# Sequential mutation of a nanobody against an actinomycete inositol-phosphate phosphatase

The target is an inositol-phosphate phosphatase from Actinomycetes; the sequence shown may be one domain of it.

Target sequence: MSVFDVIGCSADELLNVGVAMAARGANVIRDLHGETGTISFKSSPTDAVTAADAASDTAIRGVLAARRVGDGLISEDGPPAASSTALRWVVDPLDGTTNYVHGLPHIAVSVACEALVDGAWQAIVGVVSDVLRDEVFSAVLGCGARLGEAAISVNEPVTLSRAVVATGFGYRPAVRQRQADALRRVAPIVADVRATGSSALDLCWTAAGRIDAYWEDELSPWDWAAGRLIVREAGGWTSVLGDGILAAGPHLHAELDTLLTG

Starting nanobody, numbered sequentially along the chain: EVQLVESGGGQVETGGSLRLSCQASGSGVTIDFAAWFRQRPGKEREFVATILVPGGSTTYGSSVKGRFTISRDNAKSTVYLQMNSLKPEDTAVYYCYAVTPDSSSWGQGTQVTVSS

A model of the two together, with the target as the first chain:
């Protein structure tokens, strides 16, 4: 008996809702971002990102309200909604806010559907839209991960010395100090390091084999809920790292876990 | 596919006031989010104001805060921008952007010219 049999919904229905949510958010962000990449917002960066966040959140909630009566919602922006269906959506309406402010291309919408199974929420659908590249990453539990229509997989096996790894940084100086210490341990050993500014896209790029791993130790659920499922359905391993995540193919995951937790 | 029509632009002297309107056309259109942007001559488009219709929460760009007020008339599917204490640097084409349950779109813009 699949989780979809238990909840009484088809995987296709929920995936289509998630894709529609991510698409509406992405379209609104593109509309507000403009052709030249928002350099015009440098004098008021907080105001510009607030408008894009609010507009994307509004558009996403519109799809959810029209398509899914009673599902819960956890969103970075706006109020949560309790679930009466044992389904909830975990949403980041705009991932990569610093990138958005600076006109850098790594910005995304992240949408996950979770089902309550045995007292715990489990991701069953994940969708991440790369807004400016117009790429859509998706996964359904047990059905693999995709970029558009193409199946994707993590790189495996990858040794530390050949790995291109990504990480990210929190906002508080104390958190950044801890993260810098972790990077000092990893950087001399791996082939290269990236800090792209979008957790959702780093997870998806790991799933697609564009990079070999991603870690960050202070994140919120909406940062990784979709991307974690996409990595796992692409054959990757994920584990908890502090309040965040470590994601890679199985061989590299084991080696990075030792470096990051030792 | 909602269509938005801005109006209320024109020429005004420094210190004057104008009220811009943005009306969504279409039967029964609900505006859930609206924003005003402007493009000054030779400059890139910049944020002016937002209104999030549930709750009526508003935000403003730093250059207009205290002088401009965004508001909405639900019955008319219309968003307004009241612009007071206008300065020559407020000269721009003003664009409305709106999100409805089914669509999002830009208006075609209305010119505001503030003479010294």
């Amino acid at each position: 008996m699949s989780v979809f049999d238990v909840i009484g919904c088809s995987a296709d229905e929920l995936l289509n809702v998630g894709v529609a949510m991510a698409a509406r958010g992405a379209n609104v962000i593109r509309d507000l971002h403009g052709e030249t990449g928002t350099i015009s917002f440098k004098s008021s960066p907080t105001d510009a990102v607030t408008a894009a966040d609010a507009a994307s959140d509004t558009a996403i909630r519109g799809v959810l309200a029209a398509r899914r009566v009673g599902d819960g919602l956890i969103s970075e922006d706006g109020p949560p909604a309790a679930s009466s269906t044992a389904l909830r959506w975990v949403v980041d309406p705009l991932d990569g806010t610093t990138n958005y402010v600076h006109g850098l291309p790594h910005i995304a919408v992240s949408v996950a559907c979770e089902a309550l199974v045995d007292g715990a929420w489990q991701a069953i659908v994940g969708v991440v839209s790369d807004v400016l590249r117009d790429e859509v990453f998706s996964a359904v539990l047990g059905c693999g991960a995709r970029l558009g229509e193409a199946a994707i997989s993590v790189n495996e096996p990858v040794t530390l010395s050949r790995a291109v790894v990504a990480t990210g940084f929190g906002y508080r100086p104390a958190v950044r100090q801890r993260q810098a210490d972790a990077l000092r341990r990893v950087a001399p050993i791996v082939a290269d390091v990236r800090a792209t500014g979008s957790s959702a896209l780093d997870l998806c790029w790991t799933a697609a084999g564009r990079i070999d791993a991603y870690w960050e130790d202070e994140l919120s659920p909406w940062d990784w809920a979709a991307g974690r499922l996409i990595v796992r359905e692409a054959g990757g391993w994920t584990s908890v790292l502090g309040d965040g995540i470590l994601a890679a193919g199985p061989h590299l995951h084991a080696e990075l876990d030792t470096l990051l937790t030792g | 596919e909602v269509q938005l029509v801005e109006s209320g632009g024109g020429q005004v002297e420094t210190g004057g006031s104008l009220r811009l309107s943005c009306q969504a056309s279409g039967s029964g259109v609900t505006i859930d989010f609206a924003a005003w942007f402007r493009q000054r001559p030779g400059k890139e488009r910049e944020f002016v104001a937002t209104i999030l219709v549930p709750g009526g929460s508003t935000t403003y760009g730093s250059s207009v805060k205290g002088r401009f007020t965004i508001s909405r008339d639900n019955a008319k599917s219309t968003v307004y921008l009241q612009m007071n204490s206008l300065k020559p640097e407020d000269t721009a084409v003003y664009y409305c952007y709106a999100v409805t349950p089914d669509s999002s779109s830009w208006g075609q813009g209305t010119q505001v010219t503030v003479s010294s």

All structures and binding outcomes in this document were inferred by computation; none was measured.

## 1. Trial 1: D32L/Y97F

Introduced into the incumbent, here the starting design, D32L/Y97F produced a predicted gain in binding to the target. The double mutant became the new incumbent.

Binder residue 32 lies in CDR1, where Asp32 had made only marginal contact with target Thr58; Leu32 rested firmly against it. In CDR3, Tyr97 had hydrogen-bonded to target Asp31 and packed against Asp31 and Leu32. Phe97 gave up the hydrogen bond but kept both packing contacts and added target Val28. Nearby, binder Val99 also reached Val28, while framework Phe47 lost target Phe41. A plausible reading is that added nonpolar contact outweighed the lost hydrogen bond, although the two mutations were not separated.

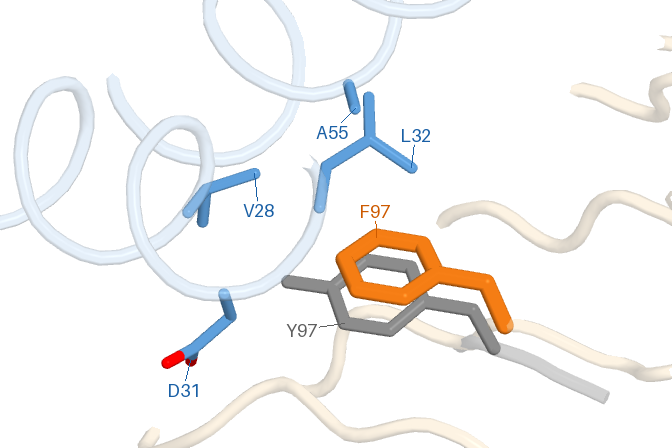
Close-up of Y97F with target residues Val28, Asp31, Leu32 and Ala55; the old side chain is gray, the new one orange and the target's residues blue. Dashes in these pictures mark polar contacts in a single prediction; the text counts only contacts that most of the models share.

## 2. Trial 2: S104T

Entry — S104T, binder against the target: a large predicted regression from the incumbent, which was retained.

Ser104, in CDR3, hydrogen-bonded to target Asp31. Thr104 kept that bond and added contact with target Val28, and framework Arg45 gained a salt bridge with target Glu35. Elsewhere, however, binder Phe33 lost target Ala51, and Phe97 lost Val28 and Asp31. Threonine is larger than serine, so the extra bulk may have disturbed the neighboring aromatic packing.

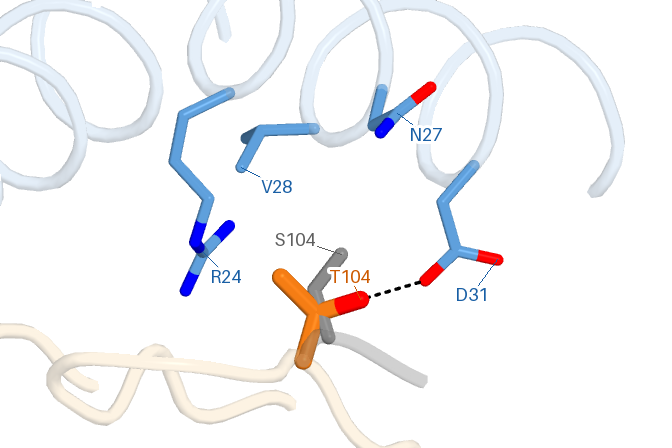
Close-up of S104T with target residues Arg24, Asn27, Val28 and Asp31.

## 3. Trial 3: L32E/F97R

Note: L32E/F97R was expected to weaken the complex with the target, and by a wide margin. The incumbent was kept.

Before the change, Leu32 in CDR1 sat against target Thr58, and Phe97 in CDR3 packed against target Val28, Asp31 and Leu32. The model could not place the double mutant reliably, so there were no new contacts to compare. Both mutations exchanged a nonpolar side chain for a charged one, which probably suited the nonpolar parts of this surface poorly. Their separate contributions could not be told apart.

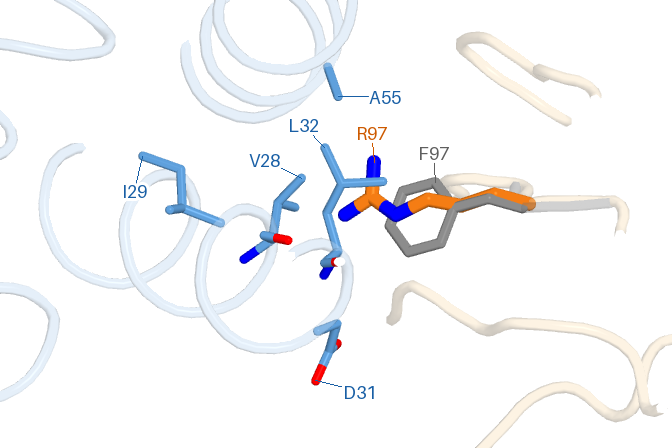
Close-up of F97R, with the variant laid onto the earlier design's pose, and target residues Val28, Ile29, Asp31, Leu32 and Ala55.

## 4. Trial 4: T50F

Under T50F, the interface with the target was predicted to become stronger. The mutation was carried forward in a new incumbent.

Binder residue 50 is in CDR2. Thr50 had touched only target Ala51, whereas Phe50 packed against target Thr50, Ala51 and Ala54. The larger aromatic side chain probably helped by covering more of this small-residue helical surface. As the only mutation in the trial, T50F accounts for the predicted gain by itself.

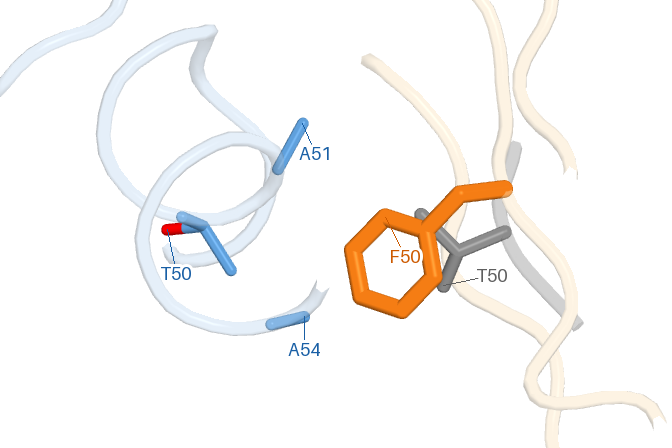
Close-up of T50F with target residues Thr50, Ala51 and Ala54.

## 5. Trial 5: F33L/L52Y/D102E

With F33L/L52Y/D102E introduced, the incumbent was predicted to remain the better binder of the target, and it stayed in place.

In CDR1, Phe33 had packed against target Ala54, Ala55 and Thr58; Leu33 kept Ala54 and Thr58 but lost Ala55. Binder Val99 picked up contact with Ala55. In CDR2, Tyr52 brushed target Ala54 and Thr58 as lightly as Leu52 had, and in CDR3, Glu102 stayed at the same slight distance from target Arg24 as Asp102. Leucine's smaller, non-aromatic side chain may have filled the site less well, but the trial did not isolate it.

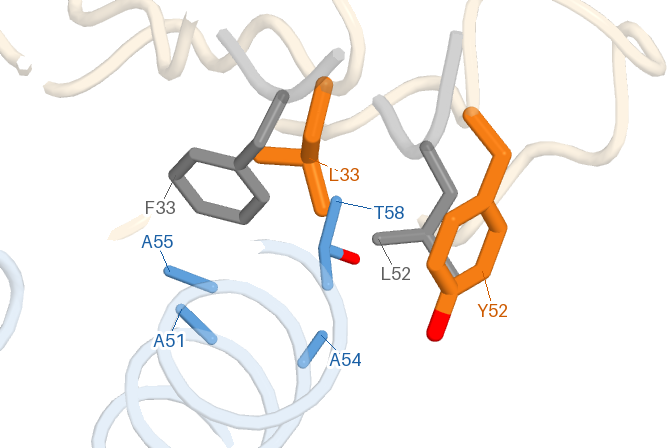
Close-up of F33L and L52Y with target residues Ala51, Ala54, Ala55 and Thr58.

## 6. Trial 6: P54A

Introduced into the incumbent, P54A produced a large predicted loss in binding to the target. The incumbent was unchanged.

Pro54 belongs to CDR2 and had no lasting contact with the target. With Ala54, no dependable pose was obtained. The contacts therefore do not explain the result. Proline restricts the backbone more than alanine does, so an indirect effect on the loop is possible, but nothing in the model demonstrates it.

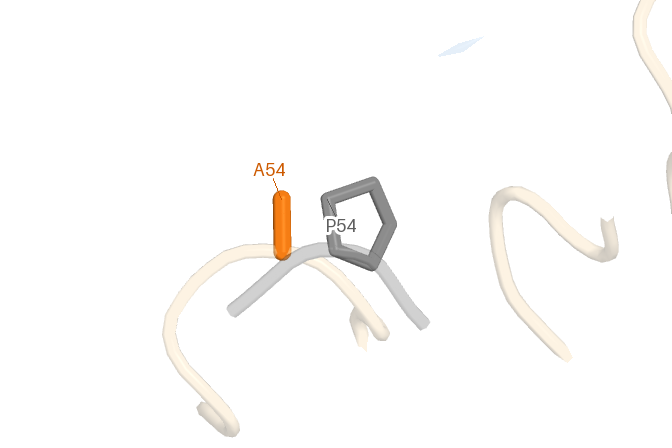
Close-up of P54A; no target residue is close enough to be drawn.

## 7. Trial 7: F50W/F97L/S103Y

Entry — F50W/F97L/S103Y, binder against the target: a large predicted regression from the incumbent, which was kept.

In CDR2, Phe50 had covered target Thr50, Ala51 and Ala54. In CDR3, Phe97 had packed against target Val28, Asp31 and Leu32, while the backbone of Ser103 hydrogen-bonded to target Arg24. The triple mutant had no reliable placement, leaving the fate of these contacts unknown. Larger side chains at 50 and 103, together with the loss of an aromatic ring at 97, may have fitted poorly, but the blame cannot be divided among them.

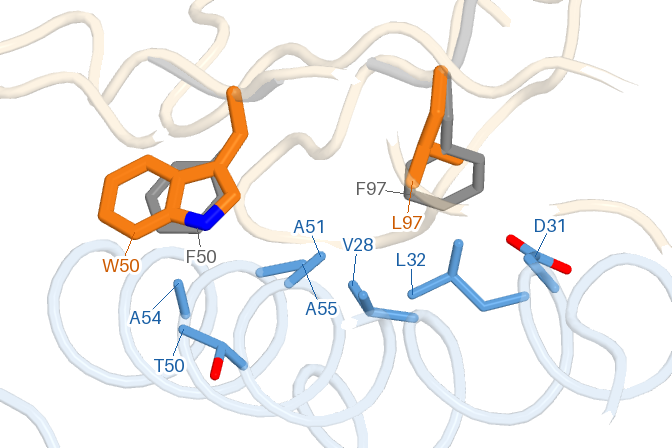
Close-up of F50W and F97L, with the variant laid onto the earlier design's pose, and target residues Val28, Asp31, Leu32, Thr50, Ala51, Ala54 and Ala55.

## 8. Trial 8: F33Y

Note: F33Y was expected to weaken the complex with the target. The incumbent was retained.

Tyr33, in CDR1, preserved all the packing of Phe33 against target Ala54, Ala55 and Thr58. Its side chain even added a hydrogen bond to the backbone of target Ala51. The contact list alone would suggest a benefit, so it does not account for the outcome. One possible reason is the cost of placing a polar hydroxyl in a largely nonpolar contact area.

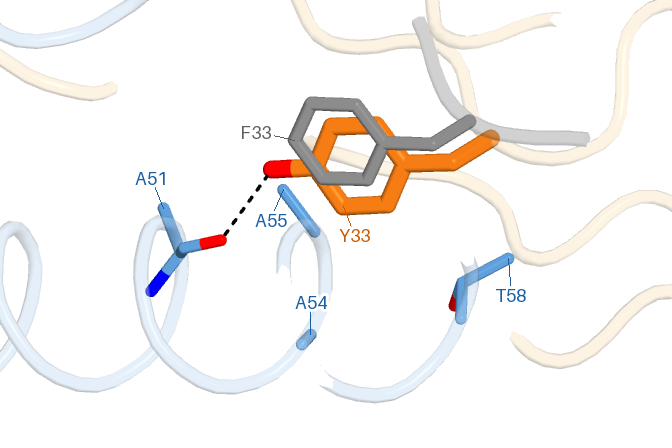
Close-up of F33Y with target residues Ala51, Ala54, Ala55 and Thr58.

## 9. Trial 9: T100Q/S104I

Under T100Q/S104I, the interface with the target was predicted to become far weaker. Neither mutation was carried forward.

Both residues are in CDR3. The backbone of Thr100 had hydrogen-bonded to target Arg24, and Ser104 had hydrogen-bonded to target Asp31. No trustworthy pose emerged for the double mutant. Isoleucine's side chain cannot form hydrogen bonds, so loss of the Asp31 interaction is a reasonable suspect, though the contribution of Gln100 remains unresolved.

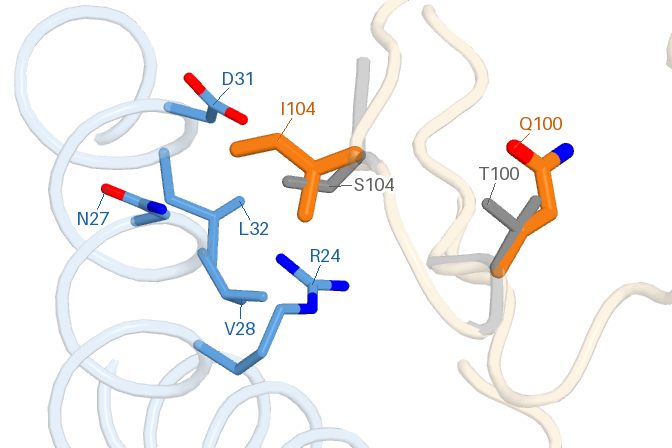
Close-up of S104I and T100Q, with the variant laid onto the earlier design's pose, and target residues Arg24, Asn27, Val28, Asp31 and Leu32.

## 10. Trial 10: V99A

With V99A introduced, the incumbent was predicted to be the better binder of the target by a large margin, and it remained in place.

Val99, in CDR3, had packed against target Val28 and Ala59. The model gave no confident arrangement for Ala99. Alanine is smaller and offers less nonpolar surface, which probably left this contact underfilled. Because V99A was tested alone, the predicted loss belongs to this position.

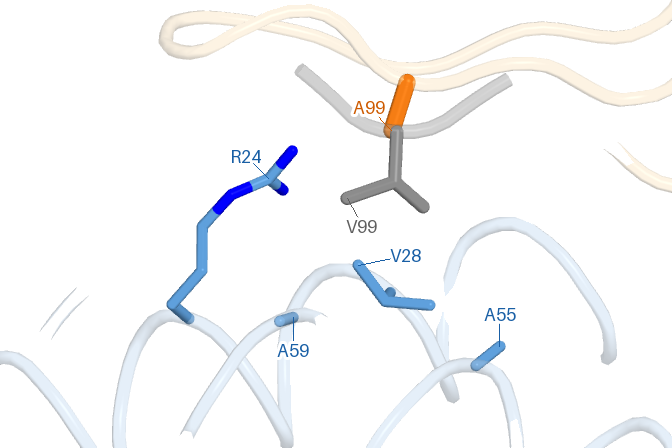
Close-up of V99A with target residues Arg24, Val28, Ala55 and Ala59.

## 11. Trial 11: S103N/S104M

Introduced into the incumbent, S103N/S104M produced a large predicted loss in binding to the target. The incumbent did not change.

These neighbors in CDR3 had each contributed a hydrogen bond: Ser103 through its backbone to target Arg24, and Ser104 to target Asp31. The double mutant could not be positioned with confidence. Methionine lacks serine's hydroxyl, which may have cost the Asp31 interaction, but the effect of Asn103 was not separated.

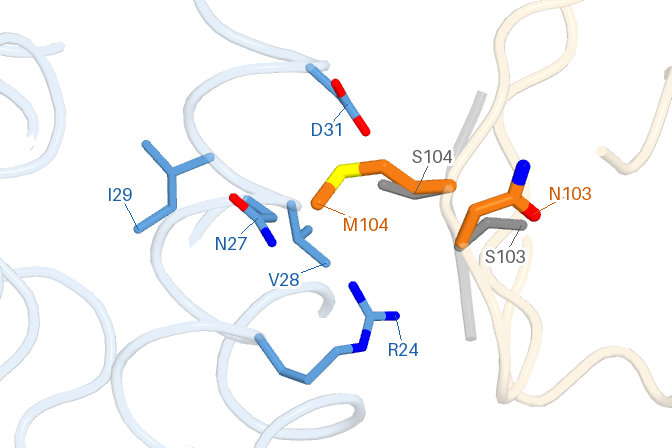
Close-up of S104M and S103N, with the variant laid onto the earlier design's pose, and target residues Arg24, Asn27, Val28, Ile29 and Asp31.

## 12. Trial 12: F50Y/L52V/G55S

Entry — F50Y/L52V/G55S, binder against the target: a predicted improvement on the incumbent. All three mutations were carried forward.

All lie in CDR2. Tyr50 kept the packing of Phe50 against target Thr50, Ala51 and Ala54. Val52 made only slight contact with target Thr58, whereas Leu52 had also grazed Ala54. Residue 55 had no lasting target contact as either glycine or serine. The contacts thus do not explain the gain, and no single mutation can be credited. They do show that tyrosine's aromatic ring could replace phenylalanine's without losing coverage.

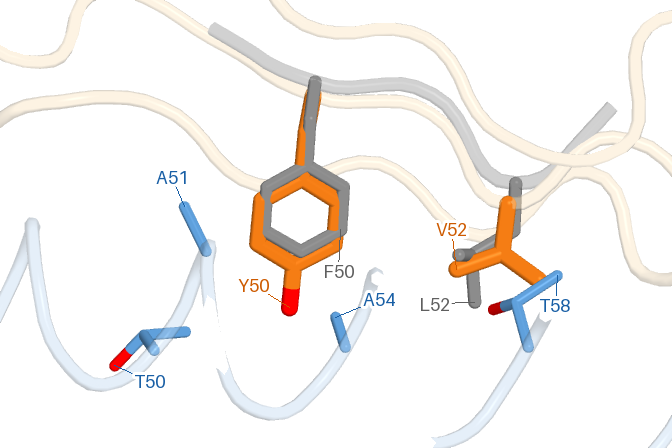
Close-up of F50Y and L52V with target residues Thr50, Ala51, Ala54 and Thr58.

## 13. Trial 13: F97R

Note: F97R was expected to weaken the complex with the target severely. The incumbent was kept.

Phe97, in CDR3, packed against target Val28, Asp31 and Leu32. Arg97 yielded no dependable pose. Arginine's positive charge might have been expected to suit Asp31, but any such attraction apparently did not make up for replacing a nonpolar aromatic side chain beside Val28 and Leu32. Here the mutation stood alone, so the loss could be assigned to it, unlike in the earlier pairing with L32E.

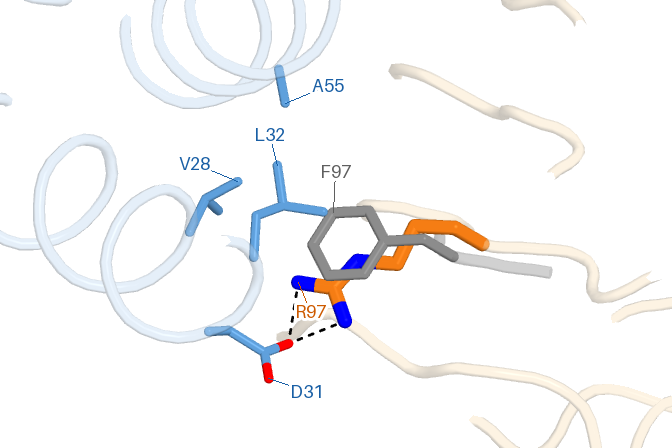
Close-up of F97R with target residues Val28, Asp31, Leu32 and Ala55.

## 14. Trial 14: F33W/T100V

Under F33W/T100V, the interface with the target was predicted to become weaker. The incumbent was retained.

In CDR1, Trp33 preserved the contacts of Phe33 with target Ala54, Ala55 and Thr58 and added Ala51. In CDR3, Val100 lost the backbone hydrogen bond that Thr100 had made to target Arg24, and Phe97 lost its contact with target Val28. The larger tryptophan may have gained local coverage at the expense of the fit elsewhere, but the paired mutations leave this uncertain.

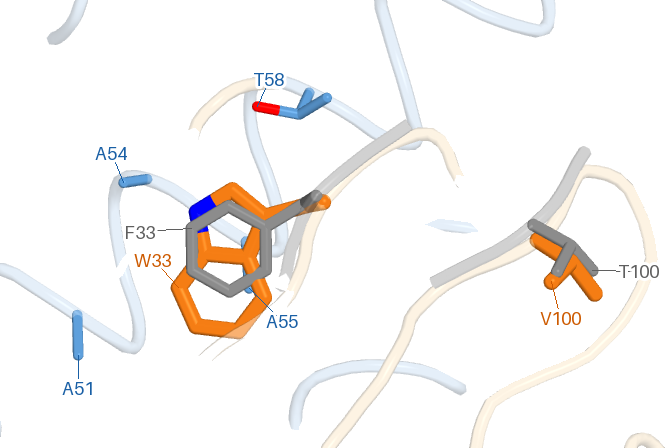
Close-up of F33W and T100V with target residues Ala51, Ala54, Ala55 and Thr58.

## 15. Trial 15: F33I/F97M

With F33I/F97M introduced, the incumbent was predicted to be much the better binder of the target, and it was not replaced.

Phe33 in CDR1 had covered target Ala54, Ala55 and Thr58, while Phe97 in CDR3 had packed against Val28, Asp31 and Leu32. The model supplied no reliable pose for the double mutant. Both replacements were nonpolar but lacked an aromatic ring, suggesting that hydrophobicity alone was not enough, although the two positions were not tested separately.

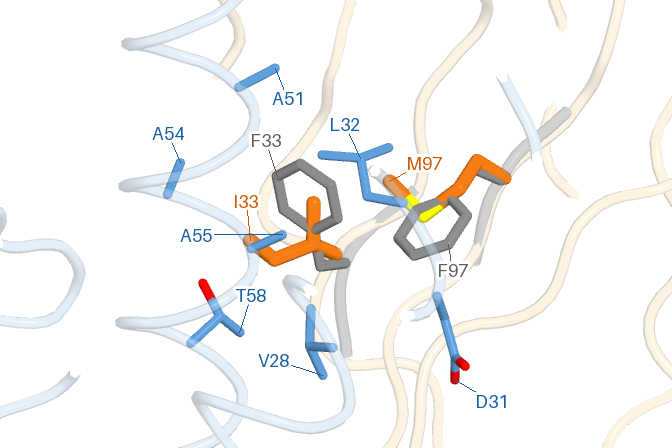
Close-up of F33I and F97M, with the variant laid onto the earlier design's pose, and target residues Val28, Asp31, Leu32, Ala51, Ala54, Ala55 and Thr58.

## Overall best design

The best design was the one from Trial 12, carrying D32L, T50Y, L52V, G55S and Y97F relative to the start. It was predicted to bind far better than the starting design.

Best nanobody sequence: EVQLVESGGGQVETGGSLRLSCQASGSGVTILFAAWFRQRPGKEREFVAYIVVPSGSTTYGSSVKGRFTISRDNAKSTVYLQMNSLKPEDTAVYYCFAVTPDSSSWGQGTQVTVSS

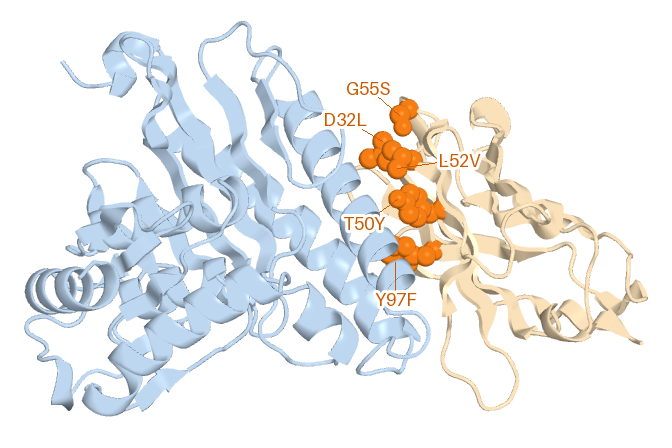
The whole final complex, with the target pale blue, the binder pale orange and the side chains that differ from the start shown as orange spheres.

## What this target wants from a binder

The predictions favor a nonpolar, largely aromatic binder surface against the target's helical residues, supported by a few hydrogen bonds. Phenylalanine is favored at binder position 33, facing target Ala54, Ala55 and Thr58: tyrosine alone was predicted to be worse, and leucine, tryptophan and isoleucine also fared worse in combinations. Position 97 favors phenylalanine against Val28, Asp31 and Leu32; arginine is best avoided there, and leucine and methionine appeared only in losing combinations.

At position 50, a large aromatic side chain suits target Thr50, Ala51 and Ala54. Phenylalanine improved on threonine, and tyrosine was accepted within a favorable triple mutation, while tryptophan remains doubtful. Position 99 needs more bulk than alanine provides, and valine fills that role beside Val28 and Ala59. Leucine at 32 is supported only as part of a pair.

Serine is favored at 104, where it hydrogen-bonds to target Asp31; even threonine, which kept the bond, was predicted to be much worse. The backbones of Thr100, Pro101 and Ser103 hydrogen-bond to target Arg24, so changes in this stretch call for caution, though none was tested alone. Pro54 is also worth keeping despite its lack of steady contact. More broadly, an added contact is not a sufficient reason to accept a mutation: F33Y and S104T both gained interactions and were still predicted to bind less well.